# Editing a minibinder against a MerR-type protein

The target is a bacterial HTH merR-type domain-containing protein.

Target sequence: MDYSIGEFSKVTGLGIHTLRYYEHENLIIPLRNASNRRRYSEKDIAWISFIKRLKATGMPIKEIKKYAGLRAEGDATLSERMEMLVQHRQSLNEQIRQLQEHEAMLDEKIAFYRQEIEGHQEDTP

Starting binder: QKAGEPMSEDEFLELMMEAIAEVFANDEDEDGDSEEGDRELERFIRVMRKEYDPYNRRVALLLLQ

Computed backbone of the complex, before any changes:
């Protein structure tokens, strides 16, 4: 099954201007039919979903563009692409650690308020 | 992108793509797939790259009015 740019925009949640920009930057290049209309595939949906996950986990778009260029070169770059993802995973682990520290600080604050509320309830006649 | 004070060129261009979705909603190709739209994007990107300033957000704000 293939999709027009309008259909692909709806399925992926990316605006049509964003999709044209991604094509301009070689992040995703759809096929063209005989009338020169863009045709996106199911594989392109999966690729966009992957790009969105990299962005959501903090990979800079410059690095995502590098990854996309390597992907377009095919199997010769598998090891280099894997190394990029390993490095990104390490960065994500550090982000997770930092969020866990913030969560622990919040837990302490919540515990303080819970004790204050319980203390006031026990003191209330 | 790190929580840097300067905006990268890629971040600036992506912000501008969001902004033109609101301004140029009248691209009259029903599925949004026209050569005129492609050429207009090319010109827009060229202008935005000339106006890119990593520390000056006023251009983006003026275009979003």
């Amino acid at each position: 099954m293939d999709y027009s740019i309008g259909e692909f925009s709806k399925v992926t949640g990316l605006g049509i201007h964003t999709l044209r920009y991604y094509e301009h930057e070689n992040l995703i290049i759809p096929l063209r039919n005989a009338s020169n209309r863009r045709r996106y595939s199911e594989k392109d949906i999966a690729w966009i979903s992957f790009i969105k996950r990299l962005k959501a986990t903090g990979m800079p778009i410059k690095e995502i563009k590098k990854y996309a260029g390597l992907r377009a070169e095919g199997d010769a770059t598998l090891s280099e692409r894997m190394e990029m993802l390993v490095q990104h995973r390490q960065s994500l682990n550090e982000q997770i650690r930092q969020l866990q520290e913030h969560e622990a600080m919040l837990d302490e604050k919540i515990a303080f308020y819970r004790q204050e509320i319980e203390g006031h309830q026990e003191d209330t006649p | 992108q790190k929580a840097g004070e300067p905006m990268s060129e890629d971040e600036f261009l992506e912000l501008m793509m969001e902004a033109i979705a609101e301004v140029f909603a009248n691209d009259e190709d029903e599925d949004g797939d026209s050569e005129e739209g492609d050429r207009e994007l090319e010109r827009f990107i060229r202008v935005m790259r000339k106006e890119y300033d990593p520390y000056n957000r006023r251009v983006a704000l003026l275009l979003l009015q």

Every structure and every verdict on binding here comes from a computed prediction, with nothing measured in a lab.

## Round 1: What does Met17→Ile do?

Predicted binding stays about the same, so the starting binder remains the template, the design on which the next edits are made. Met17, in the binder's first helix, rests against the target's Tyr21. The branched isoleucine keeps that contact and also reaches the target's His17, with no evident benefit.

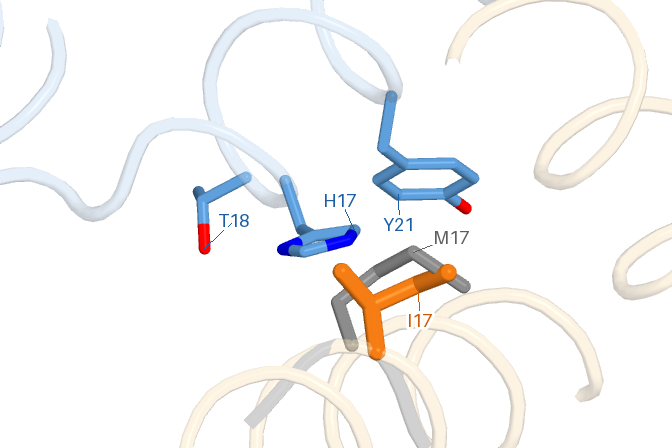
Met17→Ile, with the old side chain in gray, the new one in orange, and the target's His17, Thr18 and Tyr21 in blue. These views use one predicted model apiece and draw its polar contacts as dashes; some don't hold up in repeat predictions, and the text doesn't count them.

## Round 2: How does Leu41→Phe/Ile45→Val/Arg49→Thr fare?

It brings a large predicted gain and becomes the template. All three edits lie in the binder's second helix. Phe41 keeps leucine's contacts with the target's Arg20 and Tyr21 and adds its His17. Val45 sits against the target's Tyr21 and His24, as isoleucine did, while Thr49 gives up a salt bridge to the target's Glu25.

The binder also shifts, bringing its Glu9 against the target's Ile61 and Lys62. A broad ring may suit the flat side chains around position 41, but no edit can be credited alone.

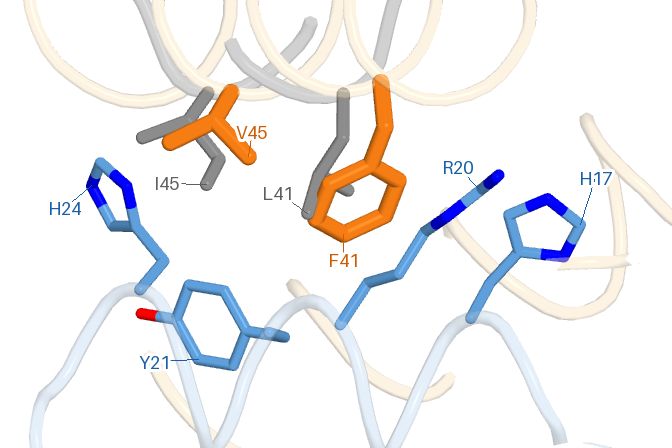
Leu41→Phe and Ile45→Val beside the target's His17, Arg20, Tyr21 and His24.

## Round 3: What happens with Asp10→Asn?

The result is a large predicted loss, and the edit is dropped. In the first helix, Asp10 lies against the target's Pro60 and Ile61, hydrogen-bonds to the latter's backbone, and forms a salt bridge with the target's Lys55. Asparagine keeps the hydrogen bond but loses the salt bridge and the packing against Ile61. Since the two side chains are so alike in size, the negative charge probably matters in this template.

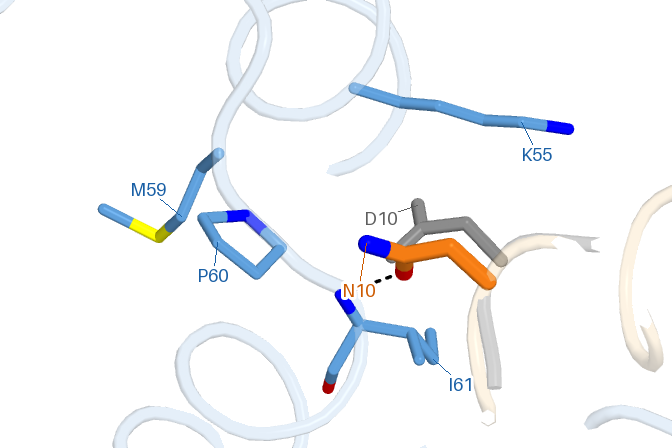
Asp10→Asn with the target's Lys55, Met59, Pro60 and Ile61.

## Round 4: What comes of Glu9→Asp/Phe24→Tyr/Asp33→Glu/Phe41→Arg?

A large predicted loss follows, and the template stands. The variant cannot be placed reliably on the target, so its contacts are unknown. In the template, Glu9 pairs with the target's Lys65, while the loop residues Phe24 and Asp33 meet the target's His17 and Arg38, respectively. Arginine at binder position 41 would bring positive charge near the target's Arg20, one plausible cause among several.

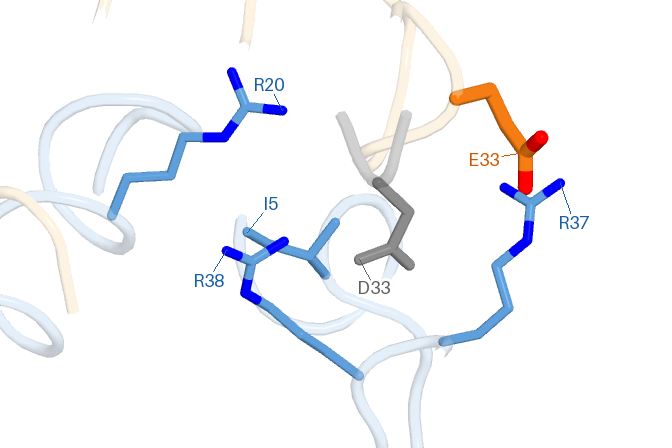
Asp33→Glu, laid onto the template's pose, with the target's Ile5, Arg20, Arg37 and Arg38.

## Round 5: What does Leu13→Phe change?

This edit gives a predicted gain and is carried forward. Leu13, in the first helix, touches the target's Tyr21 and Ile61. Phenylalanine retains both and extends to the target's Tyr22, Leu27 and Lys55, suggesting that the ring fills this largely hydrophobic patch more completely. Nearby, the binder's Glu14 gains a salt bridge to the target's Lys55.

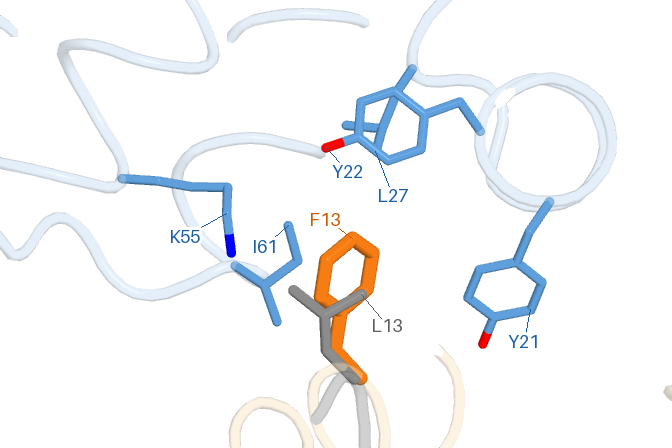
Leu13→Phe among the target's Tyr21, Tyr22, Leu27, Lys55 and Ile61.

## Round 6: How does Val59→Ile turn out?

The prediction hardly moves, and the template keeps valine. Neither side chain at this position in the second helix makes lasting contact with the target, so the extra carbon presumably has nothing to add to the interface.

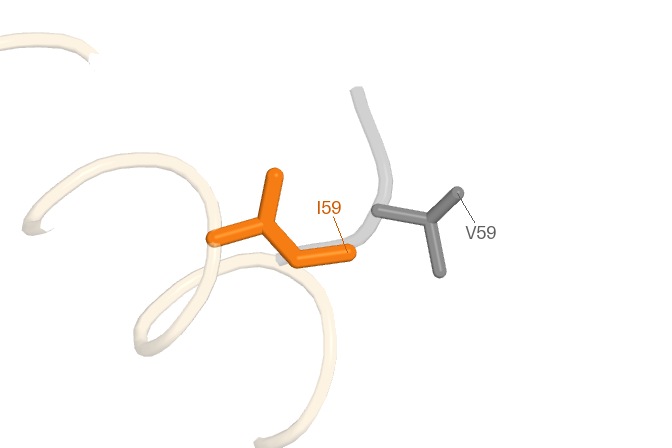
Val59→Ile, with the old binder laid onto the new pose and no target residue near enough to draw.

## Round 7: What follows from Asp10→Ser/Phe13→Met/Glu14→Asp/Phe24→Leu?

Together they cause a large predicted loss, and none is kept. No dependable bound arrangement emerges. The edits remove Asp10's charge beside the target's Ile61, shorten the side chain that pairs with the target's Lys55, and take away the rings of Phe13 and Phe24. The first helix may lose its footing, though the blame cannot be divided.

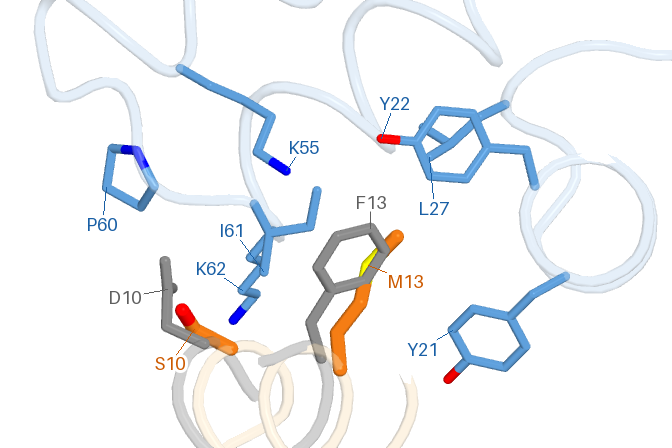
Phe13→Met and Asp10→Ser with target residues including Tyr21, Tyr22, Pro60 and Ile61.

## Round 8: Where does Asp33→Gln/Glu35→Arg/Phe41→Asn lead?

It leads to a large predicted loss, with the binder's placement uncertain and the template unchanged. The template's Asp33 forms a salt bridge with the target's Arg38, whereas its Glu35 has no stable partner. Removing both acids and adding an arginine could make the binder a poorer match for this arginine-rich surface. Asparagine also offers much less packing area than Phe41.

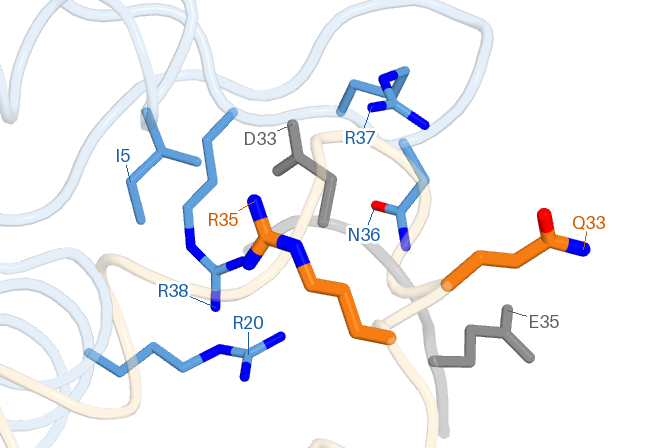
Asp33→Gln and Glu35→Arg, laid onto the template's pose, near the target's Arg20, Asn36, Arg37 and Arg38.

## Round 9: What does Glu9→Arg/Phe13→Glu/Phe24→Trp/Glu42→His do?

The predicted loss is large, and the variant is set aside. Without a trustworthy model of the complex, only the old contacts offer clues. Arg9 reverses a charge that paired with the target's Lys65, and Glu13 would put an acid into the hydrophobic patch. Trp24 enlarges a ring beside the target's His17, while the replaced Glu42 only grazes the target's His24.

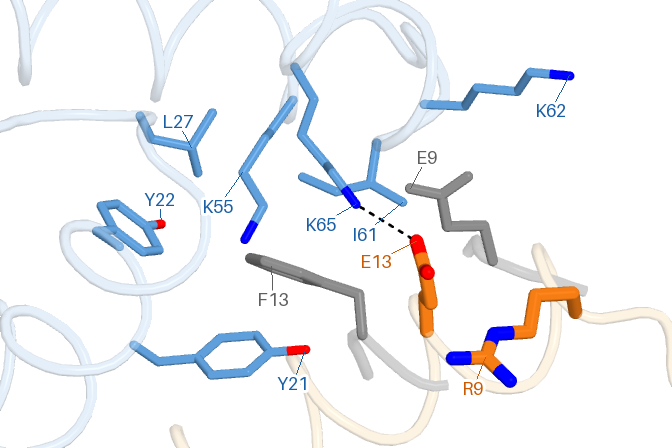
Phe13→Glu and Glu9→Arg with target residues including Tyr21, Leu27, Ile61 and Lys65.

## Round 10: How does Asp10→Leu/Gly37→Gln/Asp38→Phe/Phe41→Asn fare?

This set is discarded after a large predicted loss that leaves the bound position unresolved. In the template's second helix, Asp38 forms salt bridges with the target's Arg20 and Arg38, and the backbone of Gly37 hydrogen-bonds to that same Arg20. Phenylalanine cannot supply those salt bridges, nor can leucine reproduce Asp10's hydrogen bond. With Phe41 gone too, several anchors probably fail together.

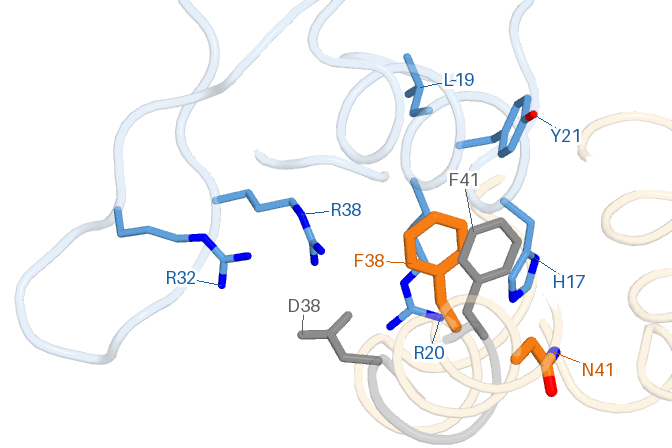
Asp38→Phe and Phe41→Asn, laid onto the template's pose, near the target's His17, Arg20, Tyr21 and Arg38.

## Round 11: What happens with Phe13→Leu/Glu30→Asp/Phe41→Leu/Leu62→Lys?

The design takes a large predicted loss, so the template holds. Leu13 retains the target's Ile61 but lets go of the rest of the patch that phenylalanine covers. Leu41 reaches the same target residues as Phe41, albeit with a smaller side chain. Neither Asp30 nor Lys62 engages the target consistently, which makes the missing rings the likelier explanation.

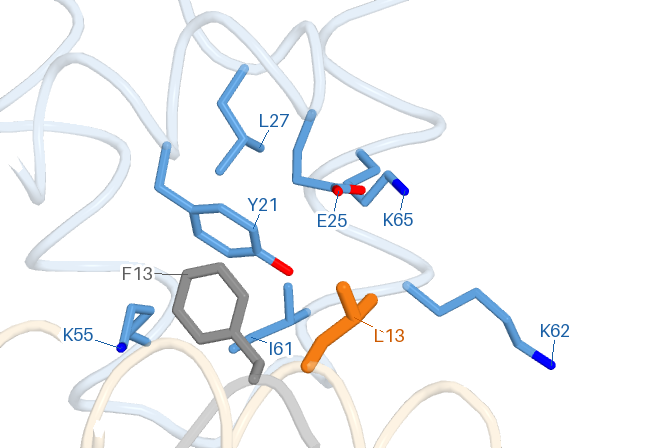
Phe13→Leu with target residues including Tyr21, Leu27, Lys55 and Ile61.

## Round 12: What is the effect of Glu40→Arg?

Predicted binding is essentially unchanged, and the edit is not adopted. Although it sits next to Phe41 in the binder's second helix, position 40 has no regular target partner with either side chain. That is probably why it tolerates a full charge reversal.

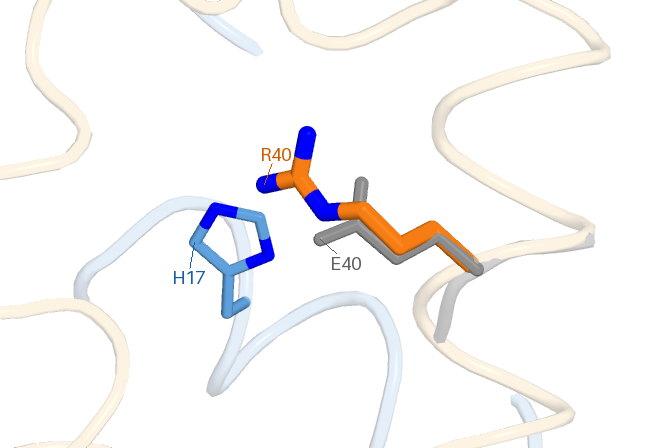
Glu40→Arg with the target's His17.

## Round 13: What comes of Phe13→Leu/Met17→Phe/Phe41→Leu/Val45→Ile?

A large predicted loss rules this combination out. Leu13 now touches only the target's Ile61 and Lys65, while Phe17 takes over contact with the target's Tyr21, Tyr22 and Leu27. Binder positions 41 and 45 keep their partners, but the binder's Glu9 comes away from the target's Ile61 and Lys62. Apparently a ring at position 17 cannot make up for the other changes, even though it covers much of the same patch.

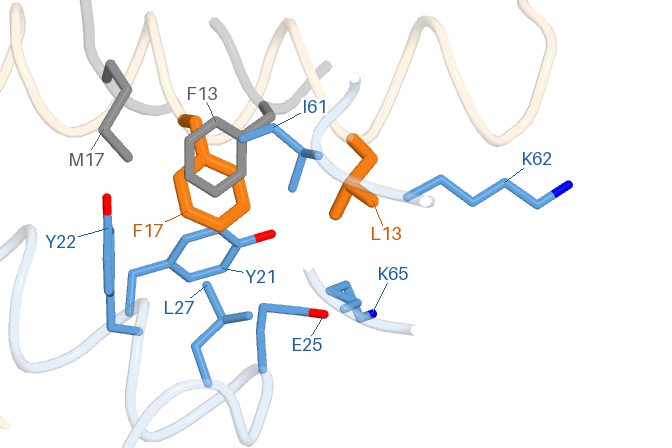
Phe13→Leu and Met17→Phe with target residues including Tyr21, Tyr22, Leu27 and Ile61.

## Round 14: How does Glu14→Ala/Glu30→Asp/Asp31→Ala turn out?

It comes out about level in the prediction, leaving the template in place. The alanines remove Glu14's salt bridge to the target's Lys55 and Asp31's to the target's Arg37. Meanwhile, Asp30 in the loop hydrogen-bonds to the target's Ser4 and Gly6 backbone, and the binder's Asp38 picks up the target's Arg32. Either the lost bridges contribute little or the new contacts offset them.

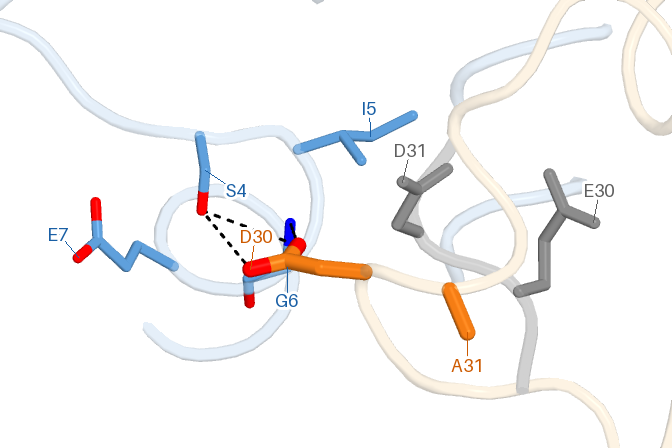
Glu30→Asp and Asp31→Ala, with the old binder laid onto the new pose, beside the target's Ser4, Ile5, Gly6 and Glu7.

## Round 15: What does Glu9→Ile/Asp10→Thr/Phe13→Trp/Phe24→Trp change?

The outcome is a large predicted loss, with no convincing fit to the target, and the edits are abandoned. They remove the binder's acids near the target's Ile61 and Lys65 and enlarge two contacting rings. Tryptophan may be too bulky for the space Phe13 occupies, but the lost charges could equally be responsible.

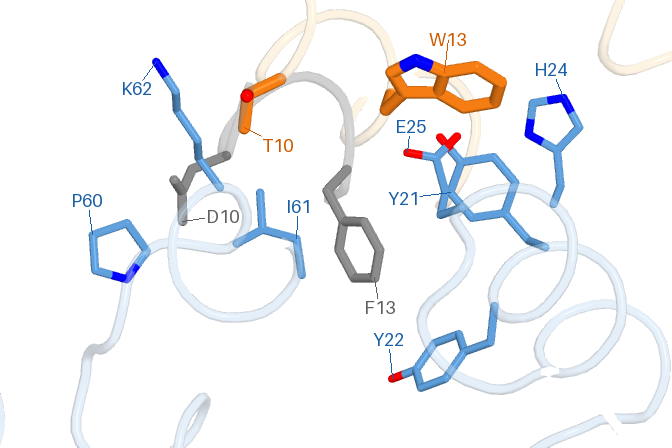
Phe13→Trp and Asp10→Thr, laid onto the template's pose, near the target's Tyr21, Tyr22, Pro60 and Ile61.

## Round 16: Where does Leu15→Phe lead?

There is no clear predicted gain or loss, and leucine stays. Position 15 belongs to the same binder helix as Phe13, yet neither leucine nor phenylalanine here settles against the target. An added ring seems to offer little without a surface to meet.

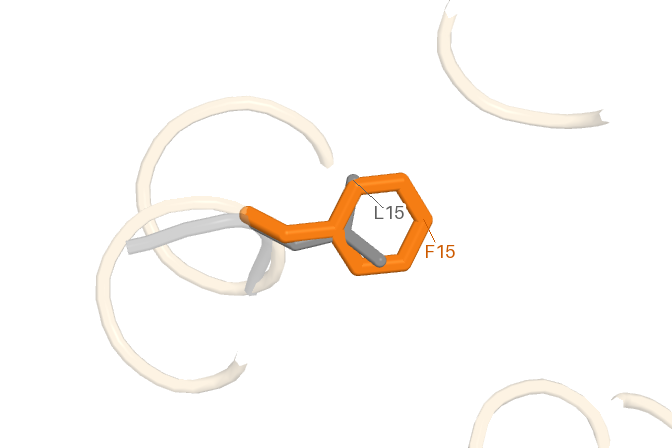
Leu15→Phe, with no target residue close enough to be shown.

## Round 17: What follows from Asp10→Met/Met17→Lys/Phe24→Ile?

These edits produce a large predicted loss and go no further. Where the variant would sit is unclear. Met10 cannot make aspartate's hydrogen bond to the target's Ile61 backbone, and Lys17 would place a charge where methionine lies against the target's Tyr21 and Tyr22. Either could hurt, as could removing Phe24's ring from the target's His17.

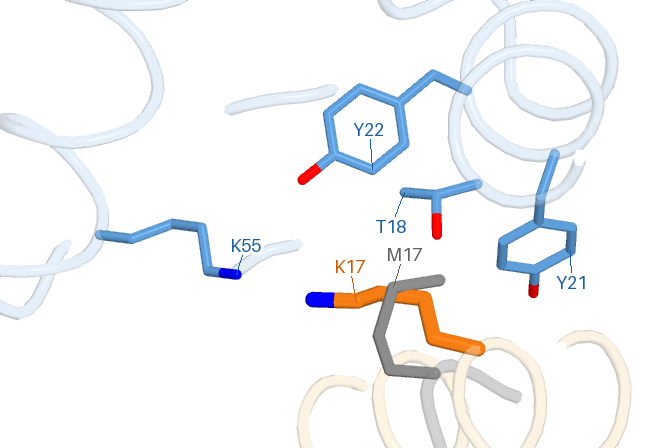
Met17→Lys with the target's Thr18, Tyr21, Tyr22 and Lys55.

## Round 18: How does Met17→Ile/Ile20→Gly/Pro54→Ala/Val59→Ile fare?

A predicted gain makes this the new template. Ile17 lies against the target's Thr18 and Tyr21. Gly20 gives up isoleucine's packing against the target's His17 and Tyr21 and only brushes the histidine, which now hydrogen-bonds to the binder's backbone at Ile17 and Ala21. Ala54 and Ile59 have no lasting target contacts.

Met17→Ile and Val59→Ile each made little difference alone, the former on an earlier template. Removing the side chain at binder position 20 may let the histidine approach the helix, but that edit is not tested separately.

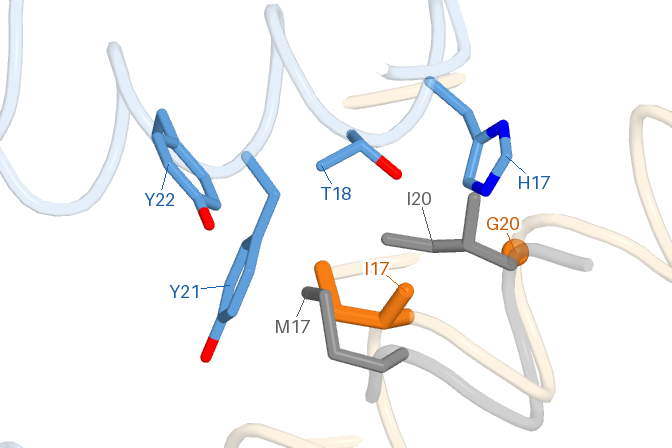
Met17→Ile and Ile20→Gly beside the target's His17, Thr18, Tyr21 and Tyr22.

## Round 19: What happens with Glu14→Gln/Gly20→Phe/Asp38→Tyr/Phe41→Glu?

The variant shows a large predicted loss, and the template is retained. The binder shifts, its backbone hydrogen bonds to the target's His17 disappear, and neither Gln14 nor Phe20 finds a steady partner. Tyr38 trades salt bridges with the target's Arg20 and Arg38 for packing and a hydrogen bond with its Arg32. Glu41 does pair with the target's Arg38, but leaves its His17 and Tyr21. The new contacts appear too little to replace the old.

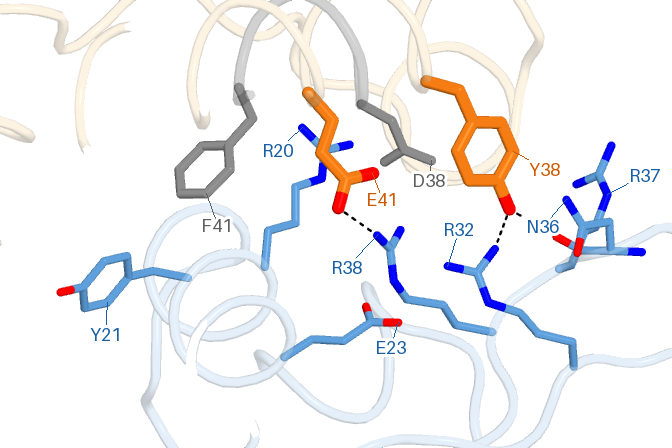
Phe41→Glu and Asp38→Tyr with target residues including Arg20, Tyr21, Arg32 and Arg38.

## What does this target want from a binder?

The best design is the template from round 18, a large predicted gain over the start. It carries Leu13→Phe/Met17→Ile/Ile20→Gly/Leu41→Phe/Ile45→Val/Arg49→Thr/Pro54→Ala/Val59→Ile.

Final binder: QKAGEPMSEDEFFELMIEAGAEVFANDEDEDGDSEEGDREFERFVRVMTKEYDAYNRRIALLLLQ

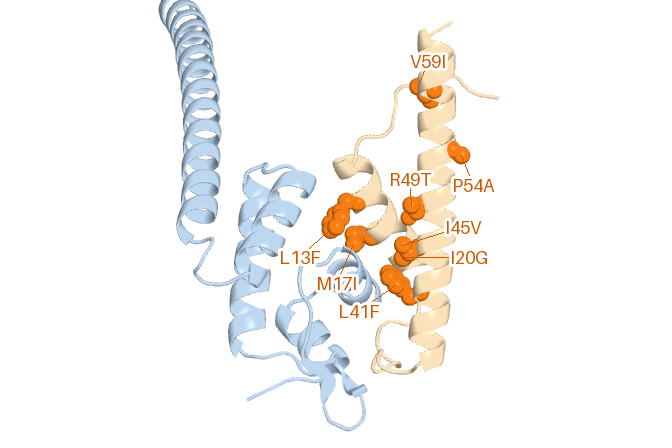
The final complex, with the target in pale blue, the binder in pale orange, and side chains that differ from the start as orange spheres.

The predictions favor hydrophobic side chains from both binder helices gathered around the target's Tyr21. Phenylalanine at binder position 13 has the clearest support, since it improves the design on its own. Phe41 arrives with other edits, and every later set that replaces it fares much worse. Ile17 and Val45 complete this surface, and a small residue at position 20 may help the binder's backbone reach the target's His17.

On either side, the predictions favor well-placed acids. The binder's Asp10 hydrogen-bonds to the backbone of the target's Ile61, and even asparagine is a poor substitute. Asp33 and Asp38 face the target's Arg20, Arg37 and Arg38, though their importance is inferred from contacts and combined edits.

The predictions weigh against removing those acids, shrinking the two phenylalanines, or putting charged residues at binder positions 13, 17 and 41, with the caution that most of these changes are only tried in groups. Single edits at positions 15, 40 and 59, which have no steady hold on the target, leave predicted binding about where it is.